This note follows a nanobody (VHH) against the STAS/SEC14 domain-containing protein from Caldilineaceae bacterium; the target chain shown may be one domain of the full protein. All structures and outcomes here are computed, not measured. Residues are numbered sequentially along each chain.

Target sequence: MTVIEVSAQIAVPDLLAAMEKLPTNELDELLQEARALQIRRKEEAELLSLIHWQLPPIQATRLKNLSQKQEEERITEEERRELLELTDMVEQADVERAEALWTLAQQRQLPLRDLLRQLNLERHLG

Starting nanobody: DVQLVESGGGLVQPGGSLRLSCAASESFFSFSILAWYRQGPGEQRELVAVIIGDTITDYADSVKGRFTISRDNAKNMVYLLMSNLRPEDTAVYYCNRGGRSPWGQGTQVTVSS

Structure prediction before any mutation:
């Protein structure tokens, strides 16, 4: 293990130059730890925002109306395009929610069911 | 905010089995996370089973070994196979996207001795 003692202040170019001198395996380890730090610093509020995101009420109502028109075969082509856009938004948000739940479960070191139980309790209190 | 519709509930004797079904009210939607919850009289809603994608599942301890969640990707349907039912399994069962509004009306399961 290579240990580098540095002053309290170091410019980014100097840090990069020191990192260049590391053996490849030590650089890989440093990058892994730096990424782990970055993940731990990610704000839980950001993850929770993704998990709790909802289509705004006006758009949710519009989506229901357009879905009904499609089911009743009375939707116009412009309305069909709008329906697809709203549907795409919801489906993309669902993917992001699933990824955020997985990320948060890993950060809290919990099985998914325990995380969902925690979040359900928080929703009931709010 | 697609409504999920639960079905398949009913009256069953202890030790019996039921299969619950869950479908989106609209055929356009595909969801990555789906879960079953239940709520007994005077109780808070509790998570029973969850599935992410095709194969990642988890269960409440009270139902492990007795309940199985599964999904049909072609139809975007989710099932809860309940076996060896007990009176304490009596509840309204809900299908949901992991605790996200809106909630459906649920399907009543009653296990009577």
């Amino acid at each position: 293990m290579t240990v580098i003692e540095v002053s309290a202040q170091i410019a980014v170019p100097d840090l990069l130059a020191a990192m260049e001198k590391l053996p490849t395996n030590e650089l890989d380890e440093l990058l892994q730890e730096a990424r782990a730090l970055q993940i731990r610093r990610k704000e839980e509020a950001e993850l929770l925002s993704l998990i709790h995101w909802q289509l705004p009420p006006i758009q949710a109502t519009r989506l229901k109306n357009l879905s009904q028109k499609q089911e009743e075969e009375r939707i116009t082509e412009e309305e069909r395009r709008e329906l697809l856009e709203l549907t795409d938004m919801v489906e993309q948000a669902d993917v992001e929610r699933a990824e955020a739940l997985w990320t948060l479960a890993q950060q809290r070191q919990l099985p998914l069911r325990d995380l969902l139980r925690q979040l359900n309790l928080e929703r009931h209190l709010g | 905010d697609v409504q999920l519709v639960e079905s398949g509930g009913g009256l069953v004797q202890p030790g019996g089995s039921l299969r619950l079904s869950c479908a989106a009210s609209e055929s356009f939607f595909s969801f990555s996370i789906l879960a079953w919850y239940r709520q007994g009289p005077g109780e808070q809603r509790e998570l029973v089973a969850v599935i992410i994608g095709d194969t990642i599942t988890d269960y409440a301890d009270s139902v492990k070994g007795r309940f199985t969640i599964s999904r049909d990707n072609a139809k975007n349907m989710v099932y809860l196979l309940m076996s060896n039912l007990r009176p304490e399994d009596t509840a309204v069962y809900y299908c949901n996207r992991g605790g996200r509004s809106p909630w459906g009306q649920g399907t009543q399961v009653t296990v009577s001795s």

The modelled site is mostly helical and mixes greasy and charged surface. In the starting design, CDR1 carries Phe28 and Phe29 against the target's Thr87 and Val90, while the backbones of Ser30 and Ser32 hydrogen-bond to the target's Glu91 and Asp94. CDR2 rests on the target's Leu112, Leu116 and Trp102, and binder Asp58 forms a salt bridge with target Arg113. In CDR3, binder Arg97 pairs with target Asp94, and binder Arg100 reaches the backbone of target Trp53. The starting design is the first baseline.

## Round 1: p.Ile33Leu

Ile33 sits in CDR1 and packs against the target's Leu116. The edit keeps the side chain aliphatic and similar in size but changes its branching. The edited design ranks better than the baseline and replaces it. Leu33 now lies lightly against the target's Asp94, Arg97, Ala98 and Leu101 instead of Leu116. The likely reason is a modest change of shape that suits this mixed patch, though the contacts are too light to settle it.

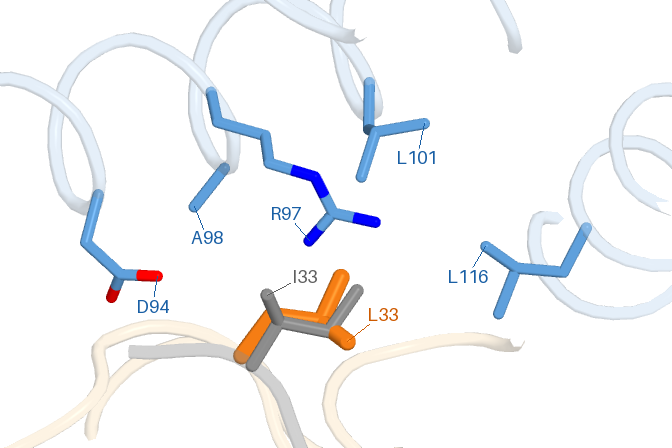
Close-up of p.Ile33Leu, with the old side chain in gray, the new one in orange and the target's Asp94, Arg97, Ala98, Leu101 and Leu116 in blue. In every panel, a dashed line is a polar contact in that particular model; some don't hold up in repeat predictions, and the text doesn't count them.

## Round 2: p.Phe29Arg + p.Arg100Val + p.Ser101Tyr

Phe29 in CDR1 packs on the target's Leu63, Thr87 and Val90. Arg100 in CDR3 hydrogen-bonds through its side chain to the backbone of target Trp53, and Ser101 has no steady target contact. With all three edits, predicted affinity is far lower, and the baseline stays. Arg29 gains salt bridges with the target's Asp88 and Glu91, but the binder shifts, Val100 makes only slight contact and Tyr101 makes none that lasts. Placing a charge where an aromatic ring met greasy surface may contribute; the edits' effects cannot be separated.

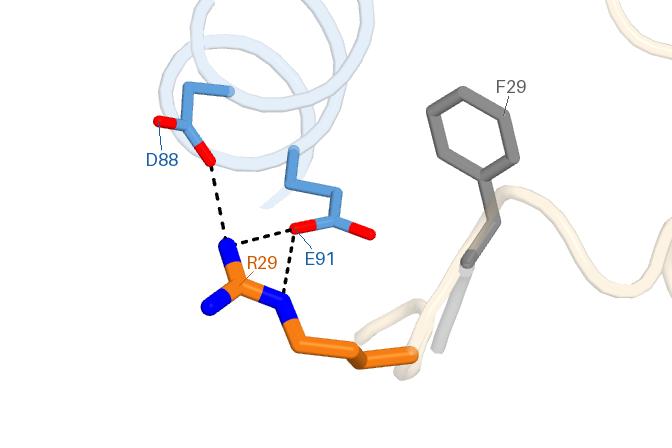
Close-up of p.Phe29Arg, with the old binder laid onto the new pose and the target's Asp88 and Glu91 drawn.

## Round 3: p.Phe29Trp + p.Asp58Glu + p.Arg97Tyr

Phe29 again starts on the target's Leu63, Thr87 and Val90. Asp58 in CDR2 bonds to target Arg113 by charge and to the backbone of target Leu112 and Arg113. Binder Arg97, in CDR3, forms a salt bridge with target Asp94. Predicted binding is greatly reduced, so the baseline stays. The model gives no dependable placement for the edited design, and so no new contacts to read. Tyr97 cannot replace arginine's positive charge opposite Asp94, which may be part of the loss, but no single edit can be blamed.

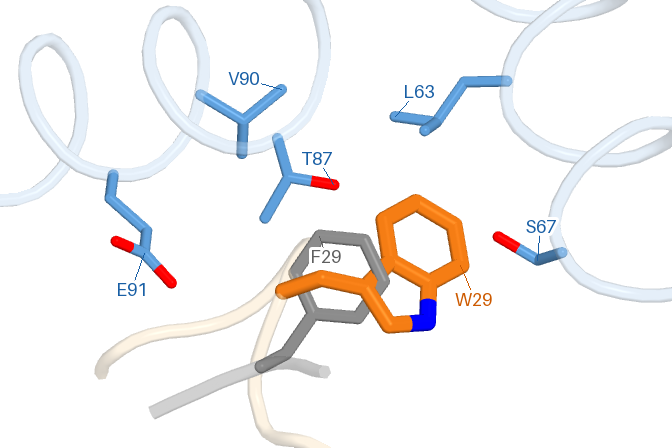
Close-up of p.Phe29Trp, with the target's Leu63, Ser67, Thr87, Val90 and Glu91 drawn.

## Round 4: p.Asp58Asn

Here Asp58 changes alone. Its side chain holds target Arg113 through a salt bridge and hydrogen-bonds to the backbone of target Leu112 and Arg113. Asparagine is nearly the same size but neutral. The edited design ranks far worse, and the baseline is kept. Its binding pose cannot be modelled reliably. The probable cause is the lost negative charge opposite Arg113, since size hardly changes.

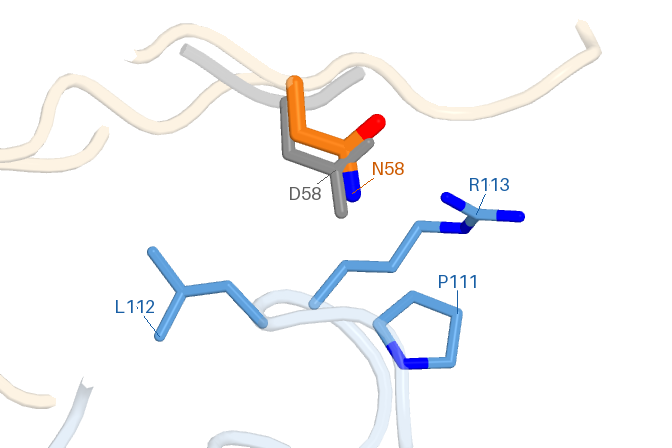
Close-up of p.Asp58Asn, with the variant laid onto the earlier design's pose and the target's Pro111, Leu112 and Arg113 drawn.

## Round 5: p.Glu26Arg + p.Leu33His + p.Arg97Lys

Glu26 in CDR1 lies loosely near the target's Ser67. Leu33 rests lightly on the target's Asp94, Arg97, Ala98 and Leu101, and binder Arg97 pairs with target Asp94. Together, the edits make predicted affinity far lower; the baseline does not change. No trustworthy pose emerges. Lys97 keeps the positive charge, so charge at that position does not explain the loss. Polar His33 may suit its partly greasy surroundings poorly, but the combination leaves this open.

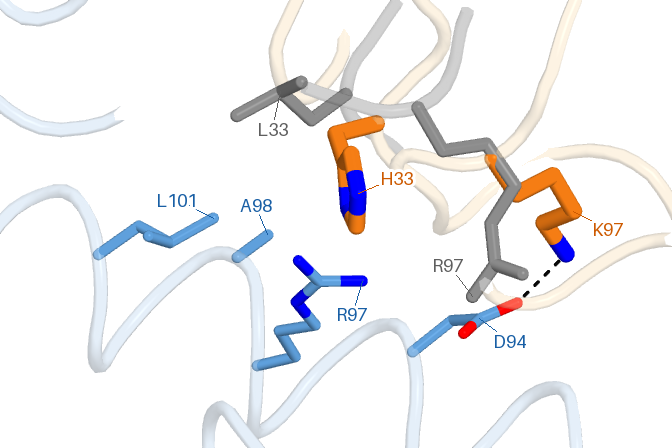
Close-up of p.Arg97Lys and p.Leu33His, with the target's Asp94, Arg97, Ala98 and Leu101 drawn.

## Round 6: p.Ser32Glu

Ser32, in CDR1, hydrogen-bonds to target Asp94 through its backbone and also packs against that residue. The edit puts a negative side chain there. Predicted binding is greatly reduced, and the baseline stands. The model no longer settles on a reliable pose. Repulsion between Glu32 and the target's nearby Asp94 is the likely reason.

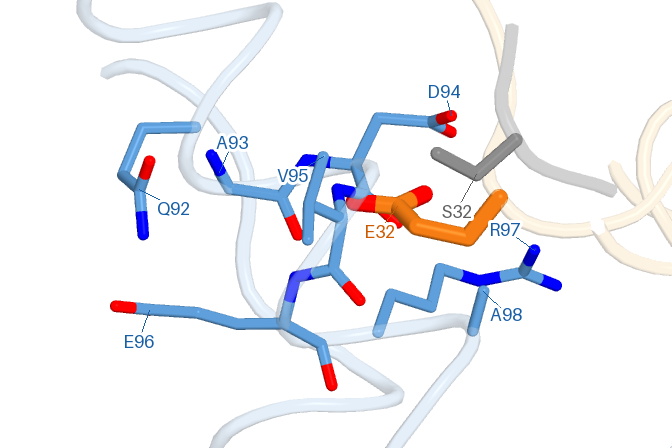
Close-up of p.Ser32Glu, with the variant laid onto the earlier design's pose and the target's Gln92, Ala93, Asp94, Val95, Glu96, Arg97 and Ala98 drawn.

## Round 7: p.Ser32Lys

The same serine, with the same contacts to target Asp94, now becomes a long, positive residue. Predicted binding is essentially unchanged, and the edit is not carried forward. Lys32 keeps the backbone hydrogen bond to target Asp94 and packs on target Ala98. Nearby, Leu33 packs on target Leu101 and Ile52 on target Trp102. A positive charge is probably tolerated beside Asp94, but without a salt bridge it brings no clear gain.

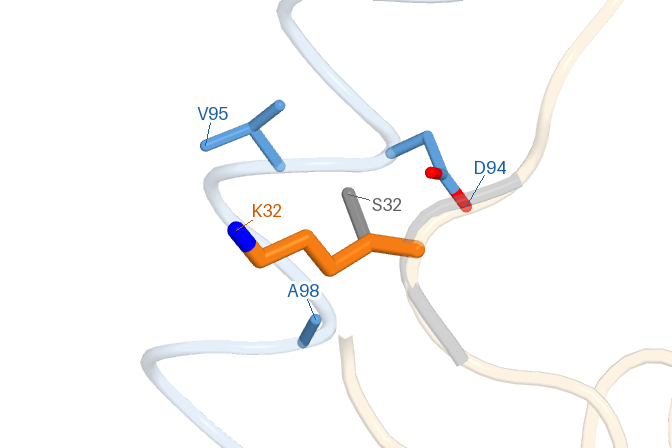
Close-up of p.Ser32Lys, with the target's Asp94, Val95 and Ala98 drawn.

## Round 8: p.Ser101Thr

Ser101 is a CDR3 residue with no steady hold on the target. Threonine keeps the hydroxyl and adds a little bulk. The edited design ranks worse, leaving the baseline in place. Thr101 also makes no steady contact, while the backbone of binder Gly98 gains a hydrogen bond to target Arg97. These contacts do not explain the drop.

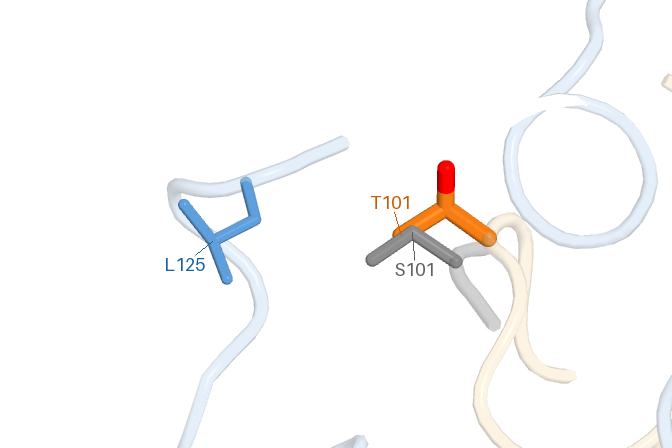
Close-up of p.Ser101Thr, with the target's Leu125 drawn.

## Round 9: p.Phe28Leu

Phe28 in CDR1 packs on the target's Leu83 and Thr87. Leucine stays greasy but is smaller and has no aromatic ring. Predicted affinity falls a long way, and the baseline stays. The binder shifts, and Leu28 has no steady target contact. Phe29 now reaches target Val95 and Phe31 reaches target Ala98 and Glu99, but Phe29 loses Thr87 and Ser32 loses its contacts with Asp94. Leucine is probably too small to fill the aromatic ring's place.

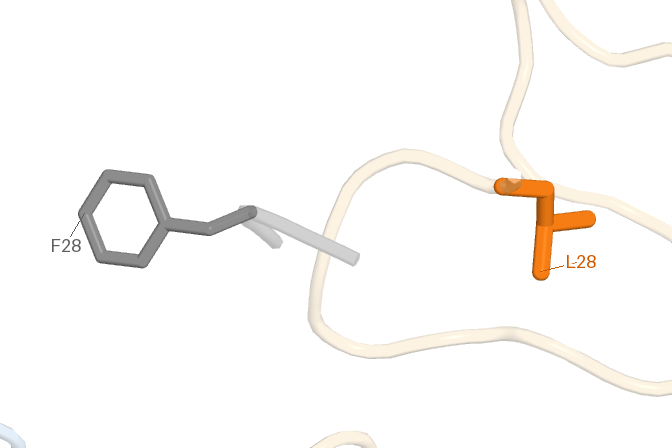
Close-up of p.Phe28Leu, with the old binder laid onto the new pose and no target residue close enough to be drawn.

## Round 10: p.Phe29Leu + p.Ser32His + p.Ile56Ser

Phe29 packs on the target's Leu63, Thr87 and Val90; Ser32 touches Asp94; and Ile56, in CDR2, packs on target Trp102. The three edits together rank far worse, and the baseline remains. Leu29 keeps Thr87 and Val90 but not Leu63. His32 holds Asp94 and adds Val95 and Ala98, while Ser56 has no steady contact. Asp58 also loses its hydrogen bonds to the target backbone. Small, polar Ser56 is a poor substitute for greasy contact with Trp102, but the loss cannot be pinned on it alone.

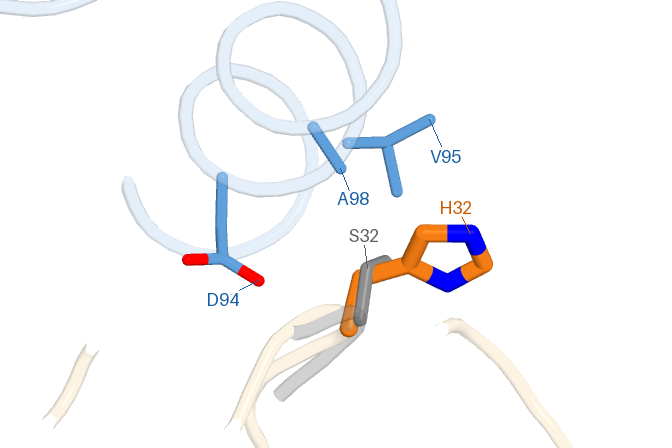
Close-up of p.Ser32His, with the target's Asp94, Val95 and Ala98 drawn.

## Round 11: p.Phe31Lys

Phe31, also in CDR1, lies lightly against target Asp94. The edit trades its ring for a positive chain. Predicted binding is reduced, so the baseline is retained. Lys31 packs on target Val95 without forming a salt bridge to Asp94, although binder Arg100 gains one. Phe29 loses Thr87, and Ser32 loses its backbone hydrogen bond to Asp94. Giving up the greasy ring seems to cost more than the new charge returns.

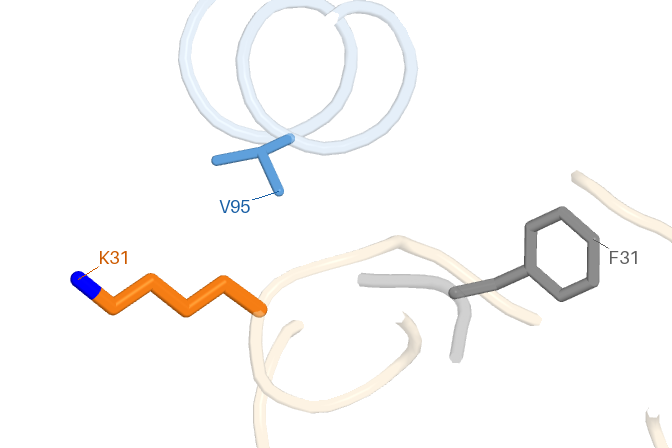
Close-up of p.Phe31Lys, with the old binder laid onto the new pose and the target's Val95 drawn.

## Round 12: p.Phe29Val + p.Ser30Lys + p.Ser32Asn

Phe29 covers the target's Leu63, Thr87 and Val90, Ser30 sits lightly by Glu91, and Ser32 is held to Asp94. With these edits the design ranks worse, and the baseline stays. Val29 makes only slight contact with Thr87 and Glu91. Lys30 hydrogen-bonds to Glu91 through its backbone, and Asn32 keeps its bond to Asp94 while packing on Val95 and Ala98. Valine's smaller size may leave the greasy patch poorly covered, though the edits are not tested apart.

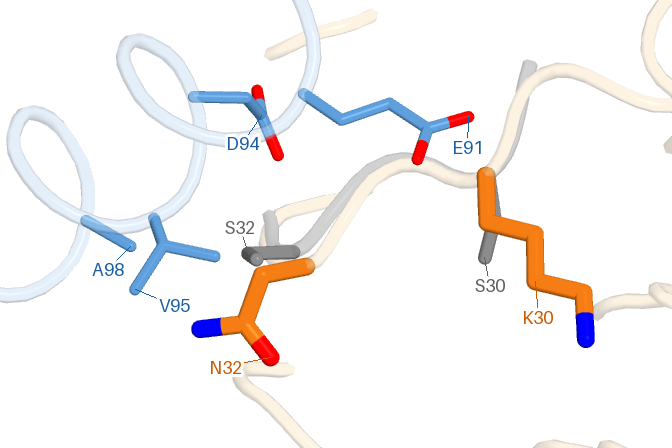
Close-up of p.Ser32Asn and p.Ser30Lys, with the target's Glu91, Asp94, Val95 and Ala98 drawn.

## Round 13: p.Tyr59Phe + p.Gly99Pro + p.Arg100Tyr

Tyr59 in CDR2 lies lightly by target Arg113, and Gly99 in CDR3 is near the target's Asn120 and Arg123. Arg100 bonds through its side chain to the backbone of target Trp53. Predicted affinity is far lower, and the baseline is unchanged. Phe59 stays near Arg113. Pro99 packs on the target's Leu101, Leu116 and Leu119, and Tyr100 meets Ile51, His52 and Arg123. The Trp53 bond is gone, as is one from Asp58 to the backbone of Leu112. Several contacts are gained, so the contact picture does not account for so large a loss.

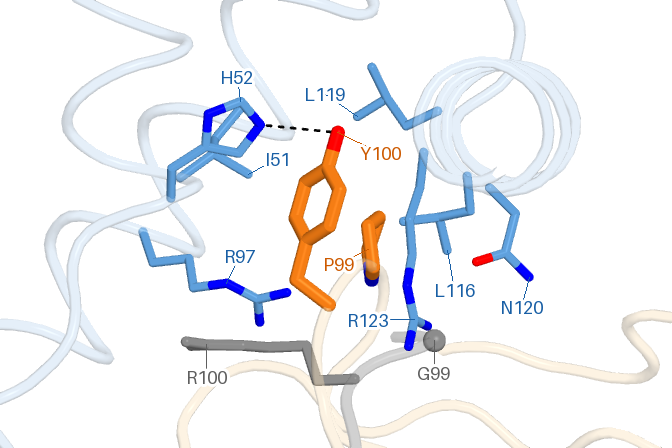
Close-up of p.Arg100Tyr and p.Gly99Pro, with the target's Ile51, His52, Arg97, Leu116, Leu119, Asn120 and Arg123 drawn.

## Round 14: p.Leu33Val + p.Ile52Leu + p.Ile56Arg

Leu33 lies lightly on the target's Asp94, Arg97, Ala98 and Leu101. In CDR2, Ile52 packs on Leu112 and Ile56 on Trp102. Predicted binding is greatly improved, and all three edits enter the new baseline. Val33 packs more firmly on its four neighbors and hydrogen-bonds to Asp94 through its backbone. Leu52 spans Ala98, Leu101, Trp102 and Leu112. Arg56 keeps Trp102 and adds a salt bridge with target Glu99. Better greasy contact and this charge pairing probably work together; their shares are unknown.

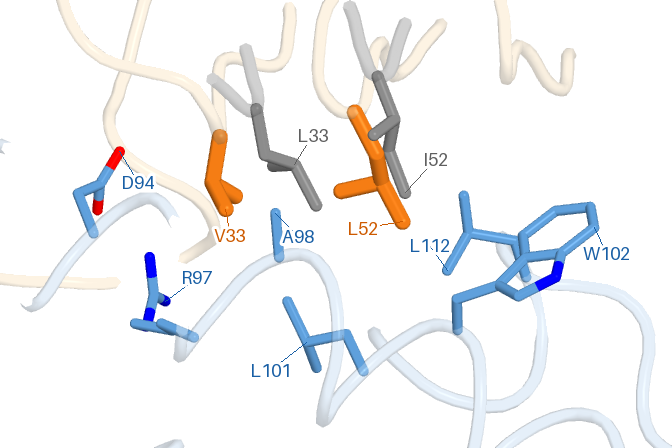
Close-up of p.Leu33Val and p.Ile52Leu, with the target's Asp94, Arg97, Ala98, Leu101, Trp102 and Leu112 drawn.

## Round 15: p.Ser30Met + p.Val50Trp + p.Leu52Ile

Ser30 hydrogen-bonds to target Glu91 through its backbone. Val50 packs on the target's Leu112 and Leu116, and Leu52 covers Ala98, Leu101, Trp102 and Leu112. The edited design ranks far worse than the new baseline, which stays. Its pose cannot be placed with confidence. Trp50 is much larger than valine and may crowd the site, but Met30 and Ile52 could also contribute.

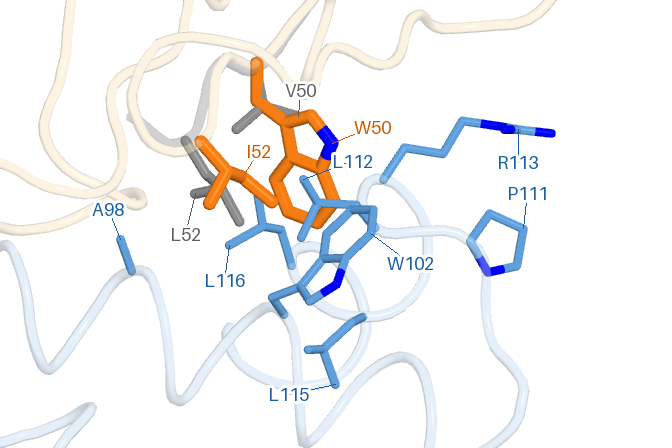
Close-up of p.Leu52Ile and p.Val50Trp, with the variant laid onto the earlier design's pose and the target's Ala98, Trp102, Pro111, Leu112, Arg113, Leu115 and Leu116 drawn.

## Round 16: p.Asp58Glu

Asp58 forms a salt bridge with target Arg113, packs on Leu112 and Arg113, and hydrogen-bonds to the backbone of both. Glutamate keeps the charge on a longer chain. Predicted binding is greatly reduced, and the baseline holds. Glu58 retains the backbone hydrogen bonds and packs on Pro111 and Leu112, but the salt bridge disappears, the binder shifts, and Phe28 loses Leu83 and Thr87. The extra length probably does not fit here.

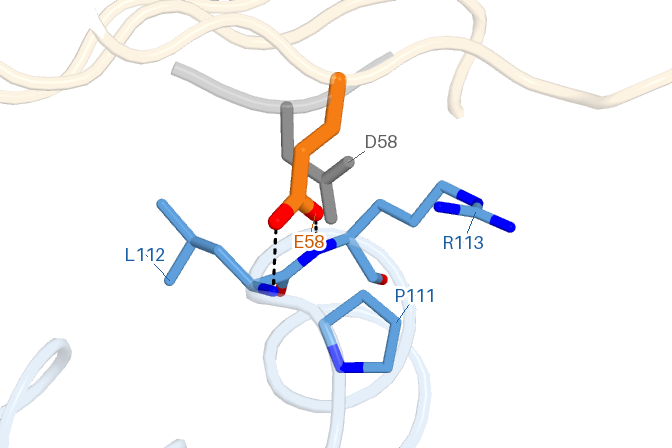
Close-up of p.Asp58Glu, with the target's Pro111, Leu112 and Arg113 drawn.

## Final design

The best design overall is the one from Round 14, predicted to bind far better than the start. It differs from the start by p.Ile33Val, p.Ile52Leu and p.Ile56Arg.

Final nanobody: DVQLVESGGGLVQPGGSLRLSCAASESFFSFSVLAWYRQGPGEQRELVAVILGDTRTDYADSVKGRFTISRDNAKNMVYLLMSNLRPEDTAVYYCNRGGRSPWGQGTQVTVSS

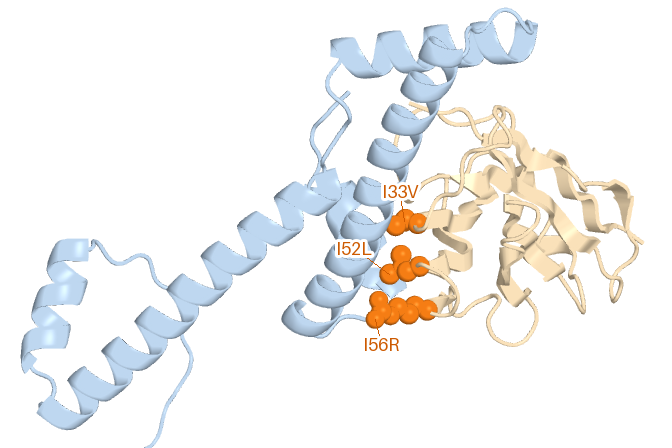
The whole final complex, with the target in pale blue, the binder in pale orange and the side chains that differ from the start as orange spheres.

## What this target wants from a binder

The predictions favor an aromatic CDR1 surface. Phe28 should stay: leucine alone ranks far worse. Phe31 is preferred over lysine. Phe29 covers Leu63, Thr87 and Val90, and every design replacing it ranks worse, though always alongside other edits. At position 32, beside target Asp94, serine and lysine rank about equally, while negative glutamate is best avoided.

Position 33 favors a compact aliphatic residue: leucine outranks isoleucine, and valine appears in the best design. Leu52 and Arg56 arrive with that valine, so their separate value is unproven, but their contacts suggest a greasy residue facing Leu101, Trp102 and Leu112, and a positive one facing Glu99. Val50 fills the space by Leu112 and Leu116, where a much larger residue is a risk.

Asp58 is the clearest requirement. Both its charge and its length appear to matter against target Arg113, since asparagine and glutamate each rank far worse alone. In CDR3, binder Arg97 pairs with target Asp94 and Arg100 holds the Trp53 backbone; keeping both is prudent, although their replacements are tested only in combinations. Even Ser101, which has no steady contact, ranks worse as threonine, so a position away from the interface is not automatically free to change.